Student: The target is diadenosine tetraphosphate hydrolase from Kiloniella, possibly just one domain of it: MAFALHERLKADTVTITELEHCRVLLMNDSQYPWLILVPRYNDLRDLHDLSEDLFAPVMEEIRYVSEVLTKECDAFKINVAALGNMVPQLHIHIIARFEDDAAWPGPVWGVKEPRPYAIDDLKAIKSKLGTAIEGGCKSPE

The starting design is an 87-residue minibinder: EKEIKKEQTHRHEDEENGNDEAFTFTFFTEDDDGDVEAVLQQTFYYDKKKGTYSVVVETEGGEPVTREVSKEEFEAAKKIVPPRRYI

Modelled complex:
Amino acid sequence: MAFALHERLKADTVTITELEHCRVLLMNDSQYPWLILVPRYNDLRDLHDLSEDLFAPVMEEIRYVSEVLTKECDAFKINVAALGNMVPQLHIHIIARFEDDAAWPGPVWGVKEPRPYAIDDLKAIKSKLGTAIEGGCKSPE
Amino acid sequence: EKEIKKEQTHRHEDEENGNDEAFTFTFFTEDDDGDVEAVLQQTFYYDKKKGTYSVVVETEGGEPVTREVSKEEFEAAKKIVPPRRYI
């Protein structure tokens, strides 16, 4: 069975790149640098559904992407969450946070409607983050 | 020749102009490798001070172009965009 991304994730994101285990998506919300990692395995709902041999590698990809996002965006903090009741497919949010961002100090959920990136800005951030993630992934893999 | 393969819609605030909402349509093509690229974006606005409706049309690398639109066109765009999304 081929891996398929949930419709709602496709509708709200663009693909940045692929890691060994996860697809890396960018949420189209210009208010926050917001990545979503989706492990490319069927029948995963929550983190505990990852098999023993997949859990550590997927967590390492989360750690790695968090580190890249912090560096590239000069983030004050990273929020990592597996929240998502409306999309049962396992996906992990990795969000750069700033003390002056639109939702600070609370979580980004429910504060404002997503604001799309302008075309040139979307292209720029996709390229920047894609290059940074791909440039380091040979080592940690 | 590029074919539109994906569309995204947003309902968002237009804080700069004091409007409550703006409605954006982003259109993507897909290249031979399956990568998607945004190529056209249209954002519909209502200017409360002037009582006018407009659309700003953007392409990659181009200057934004603003065009006045009718209330009917604006309301049609509004009805297409769902009120919110959750992930």

Where do the two meet?

Tutor: Every structure and every effect on binding here comes from computation, not from measurement. In the model, the binder's first strand carries K6, Q8, H10 and H12 past target K10, A11, T13, N28 and P116. Its second and third strands cover a nonpolar patch made of target V14, I119 and L122. Binder E60 pairs with target K123, and the binder's terminal I87 rests among target L9, D12, M27, V87 and H91.

Student: With that as the working design, what does the loop mutation E15P do?

Tutor: Predicted binding is about the same, so the mutation is not kept. Neither glutamate nor proline holds a lasting contact with the target, and the loop seems to tolerate proline's stiffer backbone.

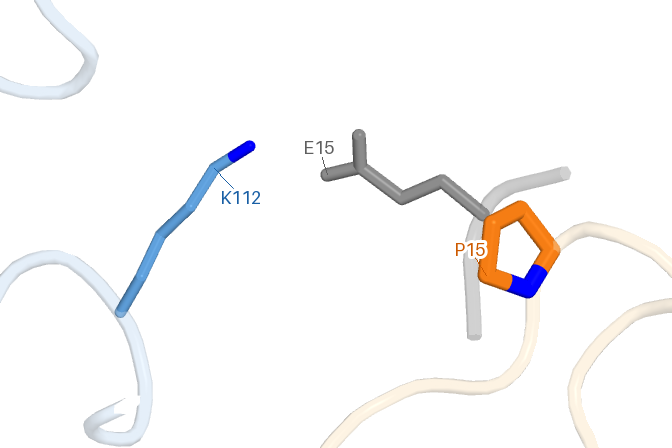
Binder E15P near target K112, with the old side chain in gray, the new one in orange and the target in blue. In every panel, a dashed line is a polar contact in that particular model; the text follows the consensus of the predictions, so the two can differ.

Student: What about Q8Y, on the first strand?

Tutor: That is expected to be a much weaker binder. Binder Q8 hydrogen bonds to target N28 and to the backbone of A11 and T13, while lying against A11. With tyrosine, the model finds no reliable placement for the binder. The bulky ring probably cannot reproduce the bonds of glutamine's amide, which acts as both donor and acceptor.

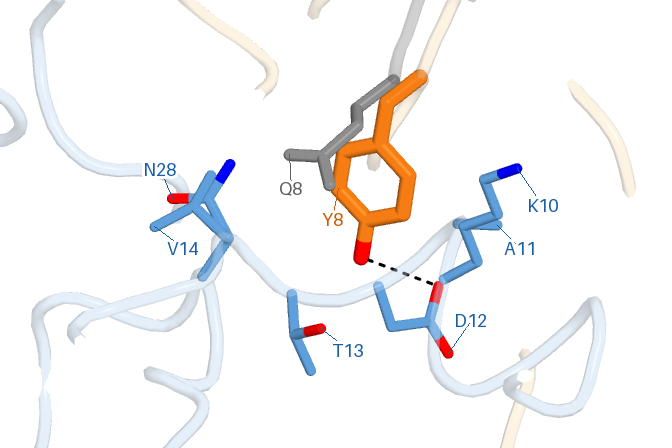
Binder Q8Y with target A11, T13, N28 and their neighbours.

Student: How does a step combining K6M, E13P and A38F fare?

Tutor: A far weaker binder is expected. In the working design, K6 on the first strand bonds to the backbone of target K10 and T13, the loop backbone at E13 bonds to target R115, and A38 on the third strand meets target I119. Methionine lacks lysine's amine, proline constrains the backbone, and phenylalanine needs more room. Any of these could matter, but the variant's arrangement is too uncertain to say which.

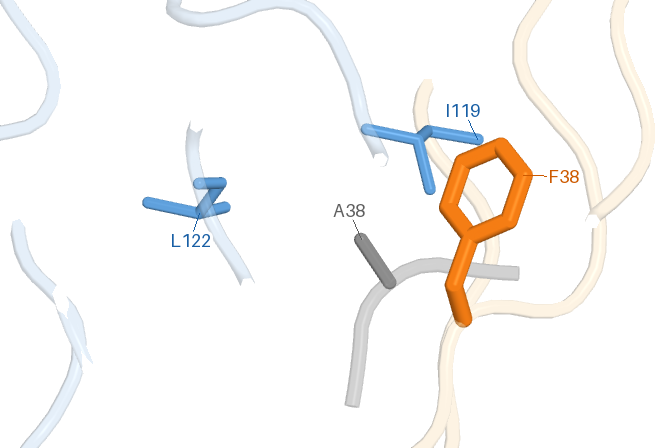
Binder A38F, overlaid on the working design's pose, with target I119 and L122.

Student: And H12E, further along the first strand?

Tutor: It too is expected to be a much weaker binder. The binder's histidine ring lies against target P116, whereas the glutamate variant yields no trustworthy complex. A flexible, charged side chain is plausibly a poor substitute for a flat ring against proline.

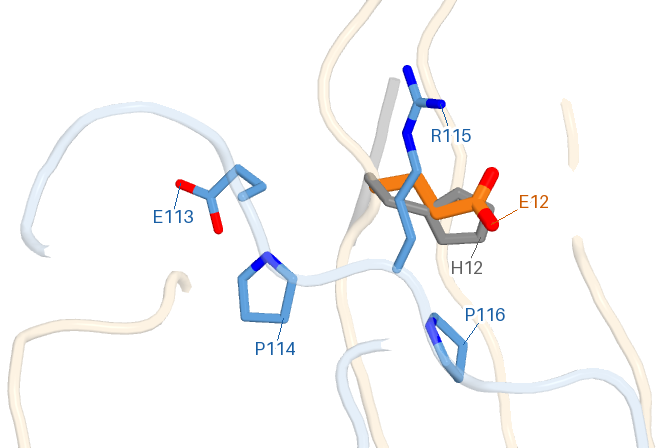
Binder H12E beside target E113, P114, R115 and P116.

Student: What happens at the binder's tail with I87Y?

Tutor: Expected binding is essentially unchanged, and I87 stays. Tyrosine keeps the contacts with target L9, D12, M27 and V87, gives up H91, and adds hydrogen bonds to D12 and the R8 backbone. Binder R84 also gains a salt bridge with target E113. The site apparently accepts either large side chain, and extra polar contacts need not bring a net gain.

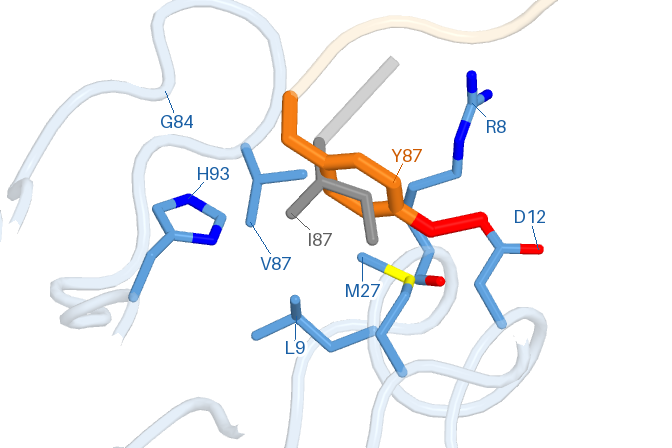
Binder I87Y among target residues including R8, L9, D12, M27 and V87.

Student: Suppose K6I, H12S and E60D come together.

Tutor: The result is expected to be a far weaker binder. No dependable structure emerges, so only the old contacts offer clues. Isoleucine cannot make binder K6's side-chain hydrogen bonds, and serine has no ring to set against target P116. The binder's loop residue E60 leans on target I119 and pairs with K123, which the shorter aspartate may struggle to reach. The step does not separate these possibilities.

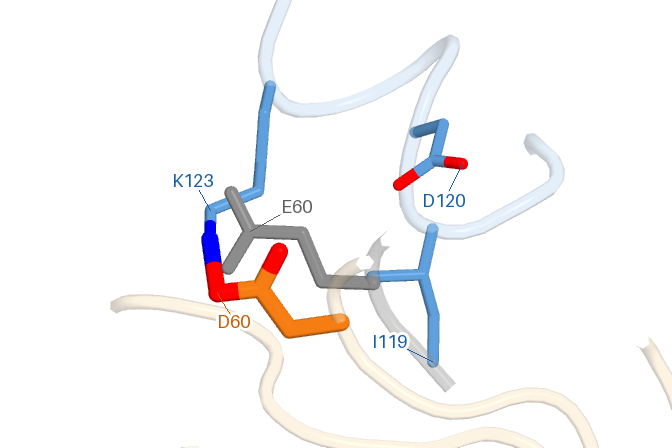
Binder E60D with target I119, D120 and K123.

Student: What does Q8N give?

Tutor: Again a much weaker binder is expected, with no convincing bound arrangement. Asparagine keeps the amide but is one carbon shorter. This suggests that bonding to target A11, T13 and N28 takes glutamine's reach as well as its chemistry.

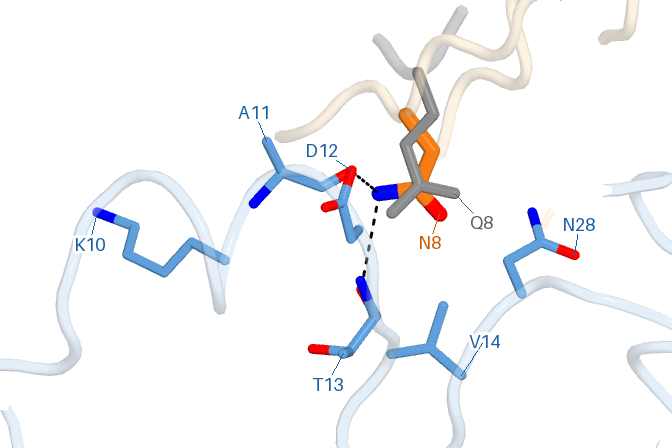
Binder Q8N facing target residues K10 through V14 and N28.

Student: How about E15D, F28L and E58H?

Tutor: That combination is expected to be a weaker binder. F28, on the binder's second strand, sits against target V14 and L122, while leucine only grazes V14. Binder V36, E60 and G61 also lose contacts with target K126, K123 and D120, respectively. Binder D15 gains a salt bridge to target R115, and position 58 on the fourth strand stays peripheral. Losing the ring may loosen the hold on the target helix, though F28L is not tested alone.

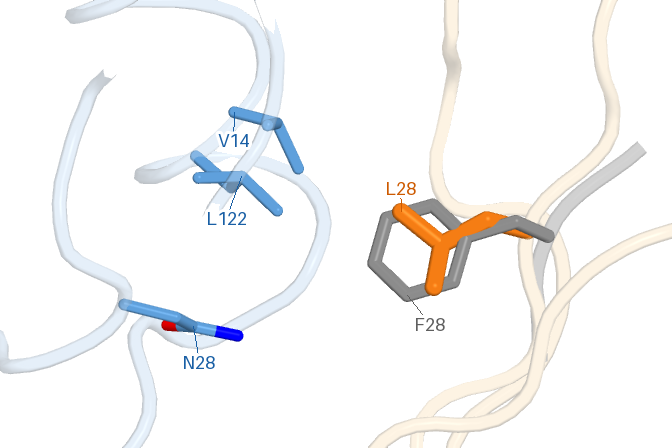
Binder F28L with target V14, N28 and L122.

Student: And if the mutation is Q8V?

Tutor: Valine is expected to make a much weaker binder. It merely brushes target A11, and its side chain cannot form glutamine's hydrogen bonds. Binder K6 picks up contact with A11, but binder I87 loses target L9, M27 and V87. Binder Q8 may therefore help position distant parts of the interface.

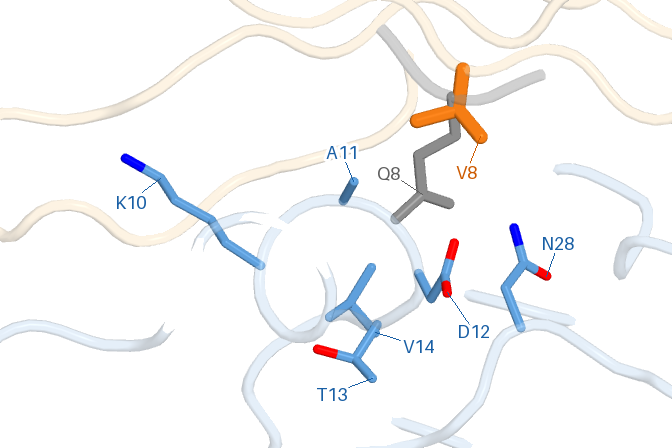
Binder Q8V near target A11, T13 and N28.

Student: What about H10T, on the same strand?

Tutor: The expectation is a far weaker binder. Binder H10 bonds to the backbone of target N28 and nestles against N28, P114 and P116. Threonine keeps the prolines but loses N28, and binder E13 loses its bond to target R115. New salt bridges, from binder D35 and E37 to target K126 and K123, evidently do not compensate.

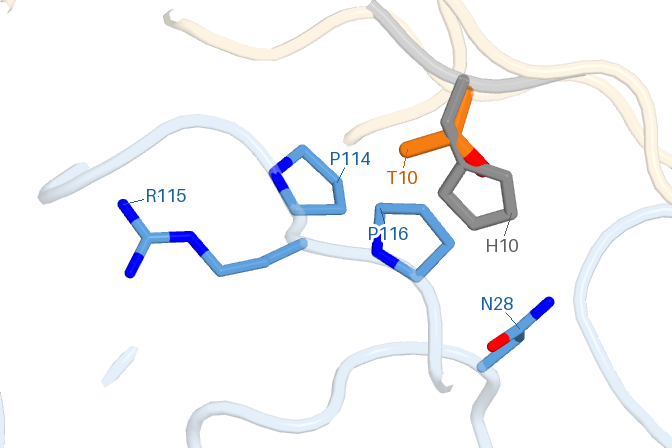
Binder H10T with target N28, P114, R115 and P116.

Student: How does Q8F compare with the working design?

Tutor: It is expected to be a much weaker binder, and the model cannot settle on how it sits. Phenylalanine offers bulk without side-chain hydrogen bonding. Since tyrosine, asparagine and valine also fare badly, the target site around A11, T13 and N28 seems to need an amide at just glutamine's length.

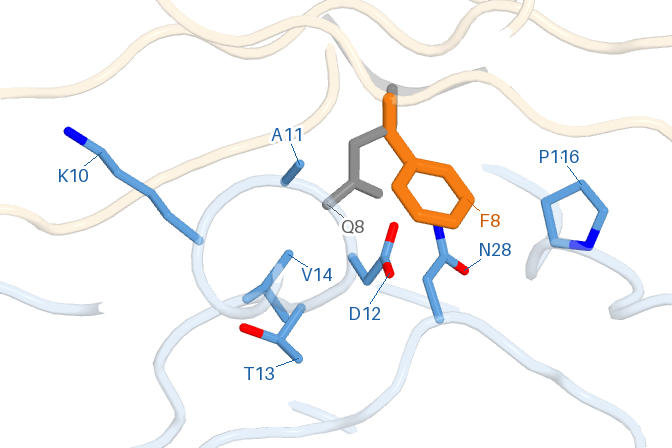
Binder Q8F amid target residues including A11, T13, N28 and P116.

Student: What comes of H10S, L40E and E58S?

Tutor: A far weaker binder is expected, so the working design is still the starting one. Binder S10 retains only target P116, losing N28 and P114. Binder positions 40 and 58, on the third and fourth strands, skim target I119 before and after, and binder D35 gains a salt bridge to target K126. H10S is the likeliest cause, given H10T, although the other mutations may contribute.

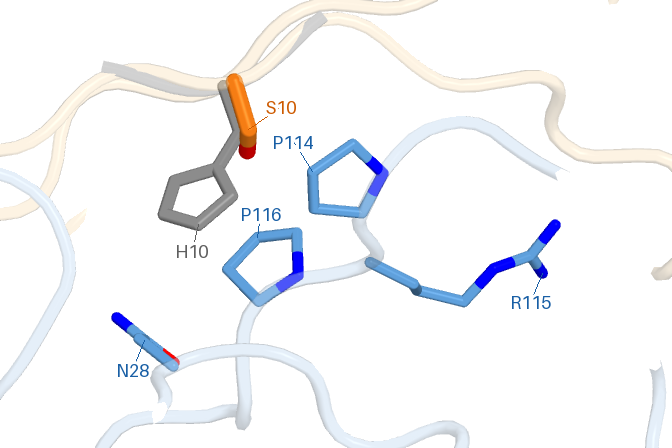
Binder H10S alongside target N28 and P114 through P116.

Student: What does V36E do, on the third strand?

Tutor: This is expected to be a stronger binder, and it becomes the working design. Binder V36 contributes only a backbone hydrogen bond to target K126. Glutamate preserves it and adds a hydrogen bond to the backbone of target T15. The longer, polar side chain probably helps by reaching a partner that valine cannot use.

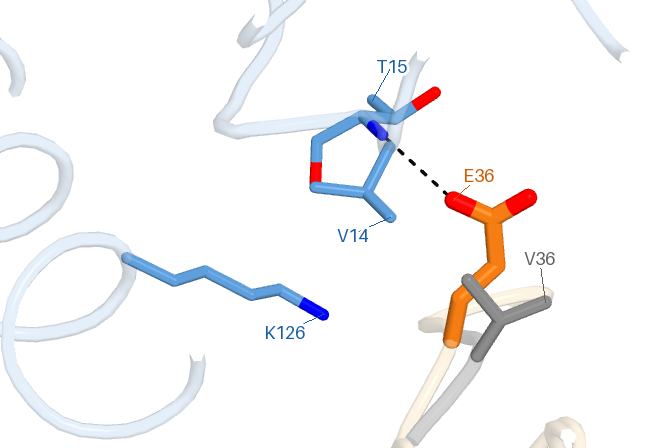
Binder V36E with target V14, T15 and K126.

Student: On that background, how do H12Y, R84H and Y86P fare?

Tutor: Together they are expected to give a stronger binder, and all three join the working design. Before this step, binder H12 touches target P116 and, in this background, hydrogen bonds to R115. Tyrosine instead lies against both. In the binder's tail, H84 keeps R84's contact with target P114 but not E113. Binder P86 loses Y86's backbone bond to target R8 and only skims R8, M86 and W109. Binder E36 also settles against target V14.

A broader ring at binder position 12 is a plausible explanation, consistent with the poor predictions for the variants carrying glutamate or serine there. Still, no single mutation can take the credit.

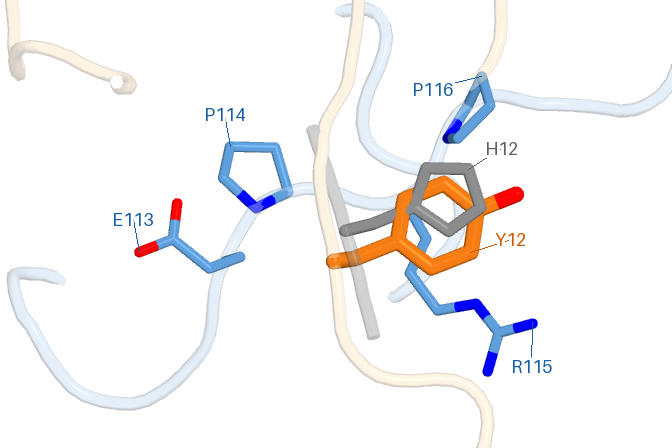
Binder H12Y next to target E113, P114, R115 and P116.

Student: What about D20T, V55L and E58A?

Tutor: The variant is expected to bind about as well, and it is not carried forward. Binder positions 20 and 55, on the second and fourth strands, have no persistent target contact in either form. Position 58 makes only glancing contact with target I119, so there seems little to gain or lose.

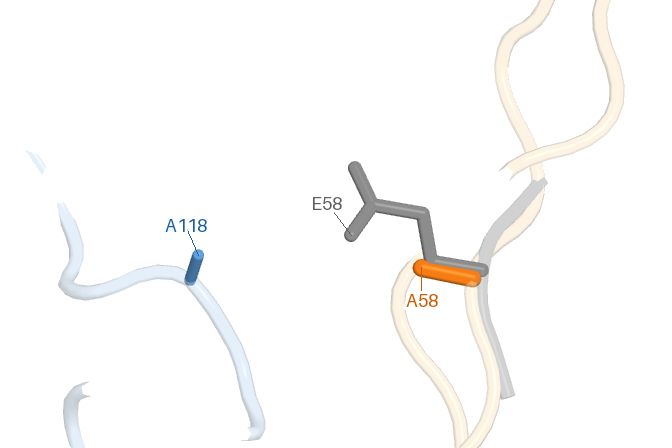
Binder E58A near target A118.

Student: And the loop mutation K49D?

Tutor: Predicted binding holds level, and the working design keeps K49. Neither side chain engages the target steadily, which probably explains why reversing the charge matters so little.

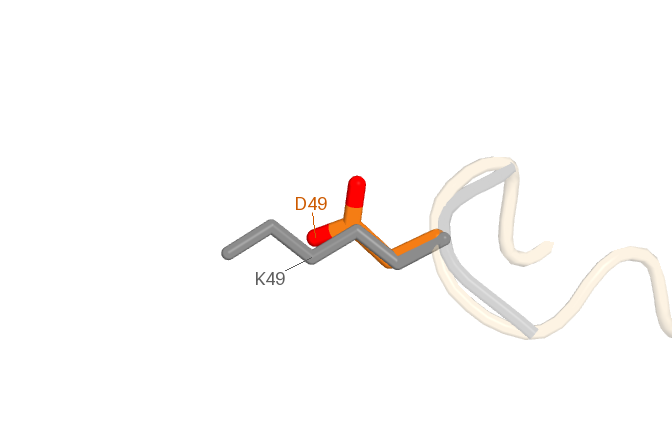
Binder K49D, with no target residue close enough to be drawn.

Student: Which design comes out best overall?

Tutor: The one carrying H12Y, V36E, R84H and Y86P. It is expected to be a stronger binder than the start, and its interface is modelled with confidence.

Its sequence is: EKEIKKEQTHRYEDEENGNDEAFTFTFFTEDDDGDEEAVLQQTFYYDKKKGTYSVVVETEGGEPVTREVSKEEFEAAKKIVPPHRPI

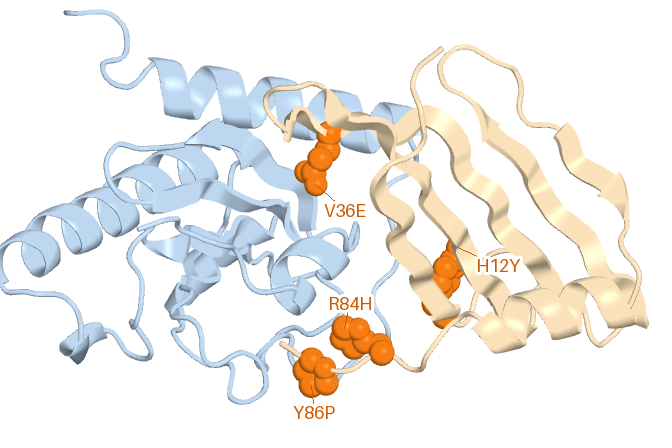
The whole final complex, with the target in pale blue, the binder in pale orange and the side chains that differ from the start as orange spheres.

Student: So what does this target want from a binder?

Tutor: The predictions favor a closely fitted first strand. That means glutamine at binder position 8, bonding to target A11, T13 and N28, and histidine at 10, spanning target N28 and the nearby prolines. Position 12 appears to suit a ring against target R115 and P116. Binder K6 bonds to the target backbone, though its separate importance is untested.

Beyond that strand, they favor glutamate at binder position 36, reaching the backbone of target T15, and probably phenylalanine at 28, covering target V14 and L122. Binder A38, Q41 and E60 remain around target I119, while position 87 accepts isoleucine or tyrosine against target M27 and V87.

They argue against replacing binder Q8, shrinking H10 or putting glutamate at position 12. They also suggest that extra salt bridges elsewhere do not make up for losing central contacts, and that mutations away from the interface offer little.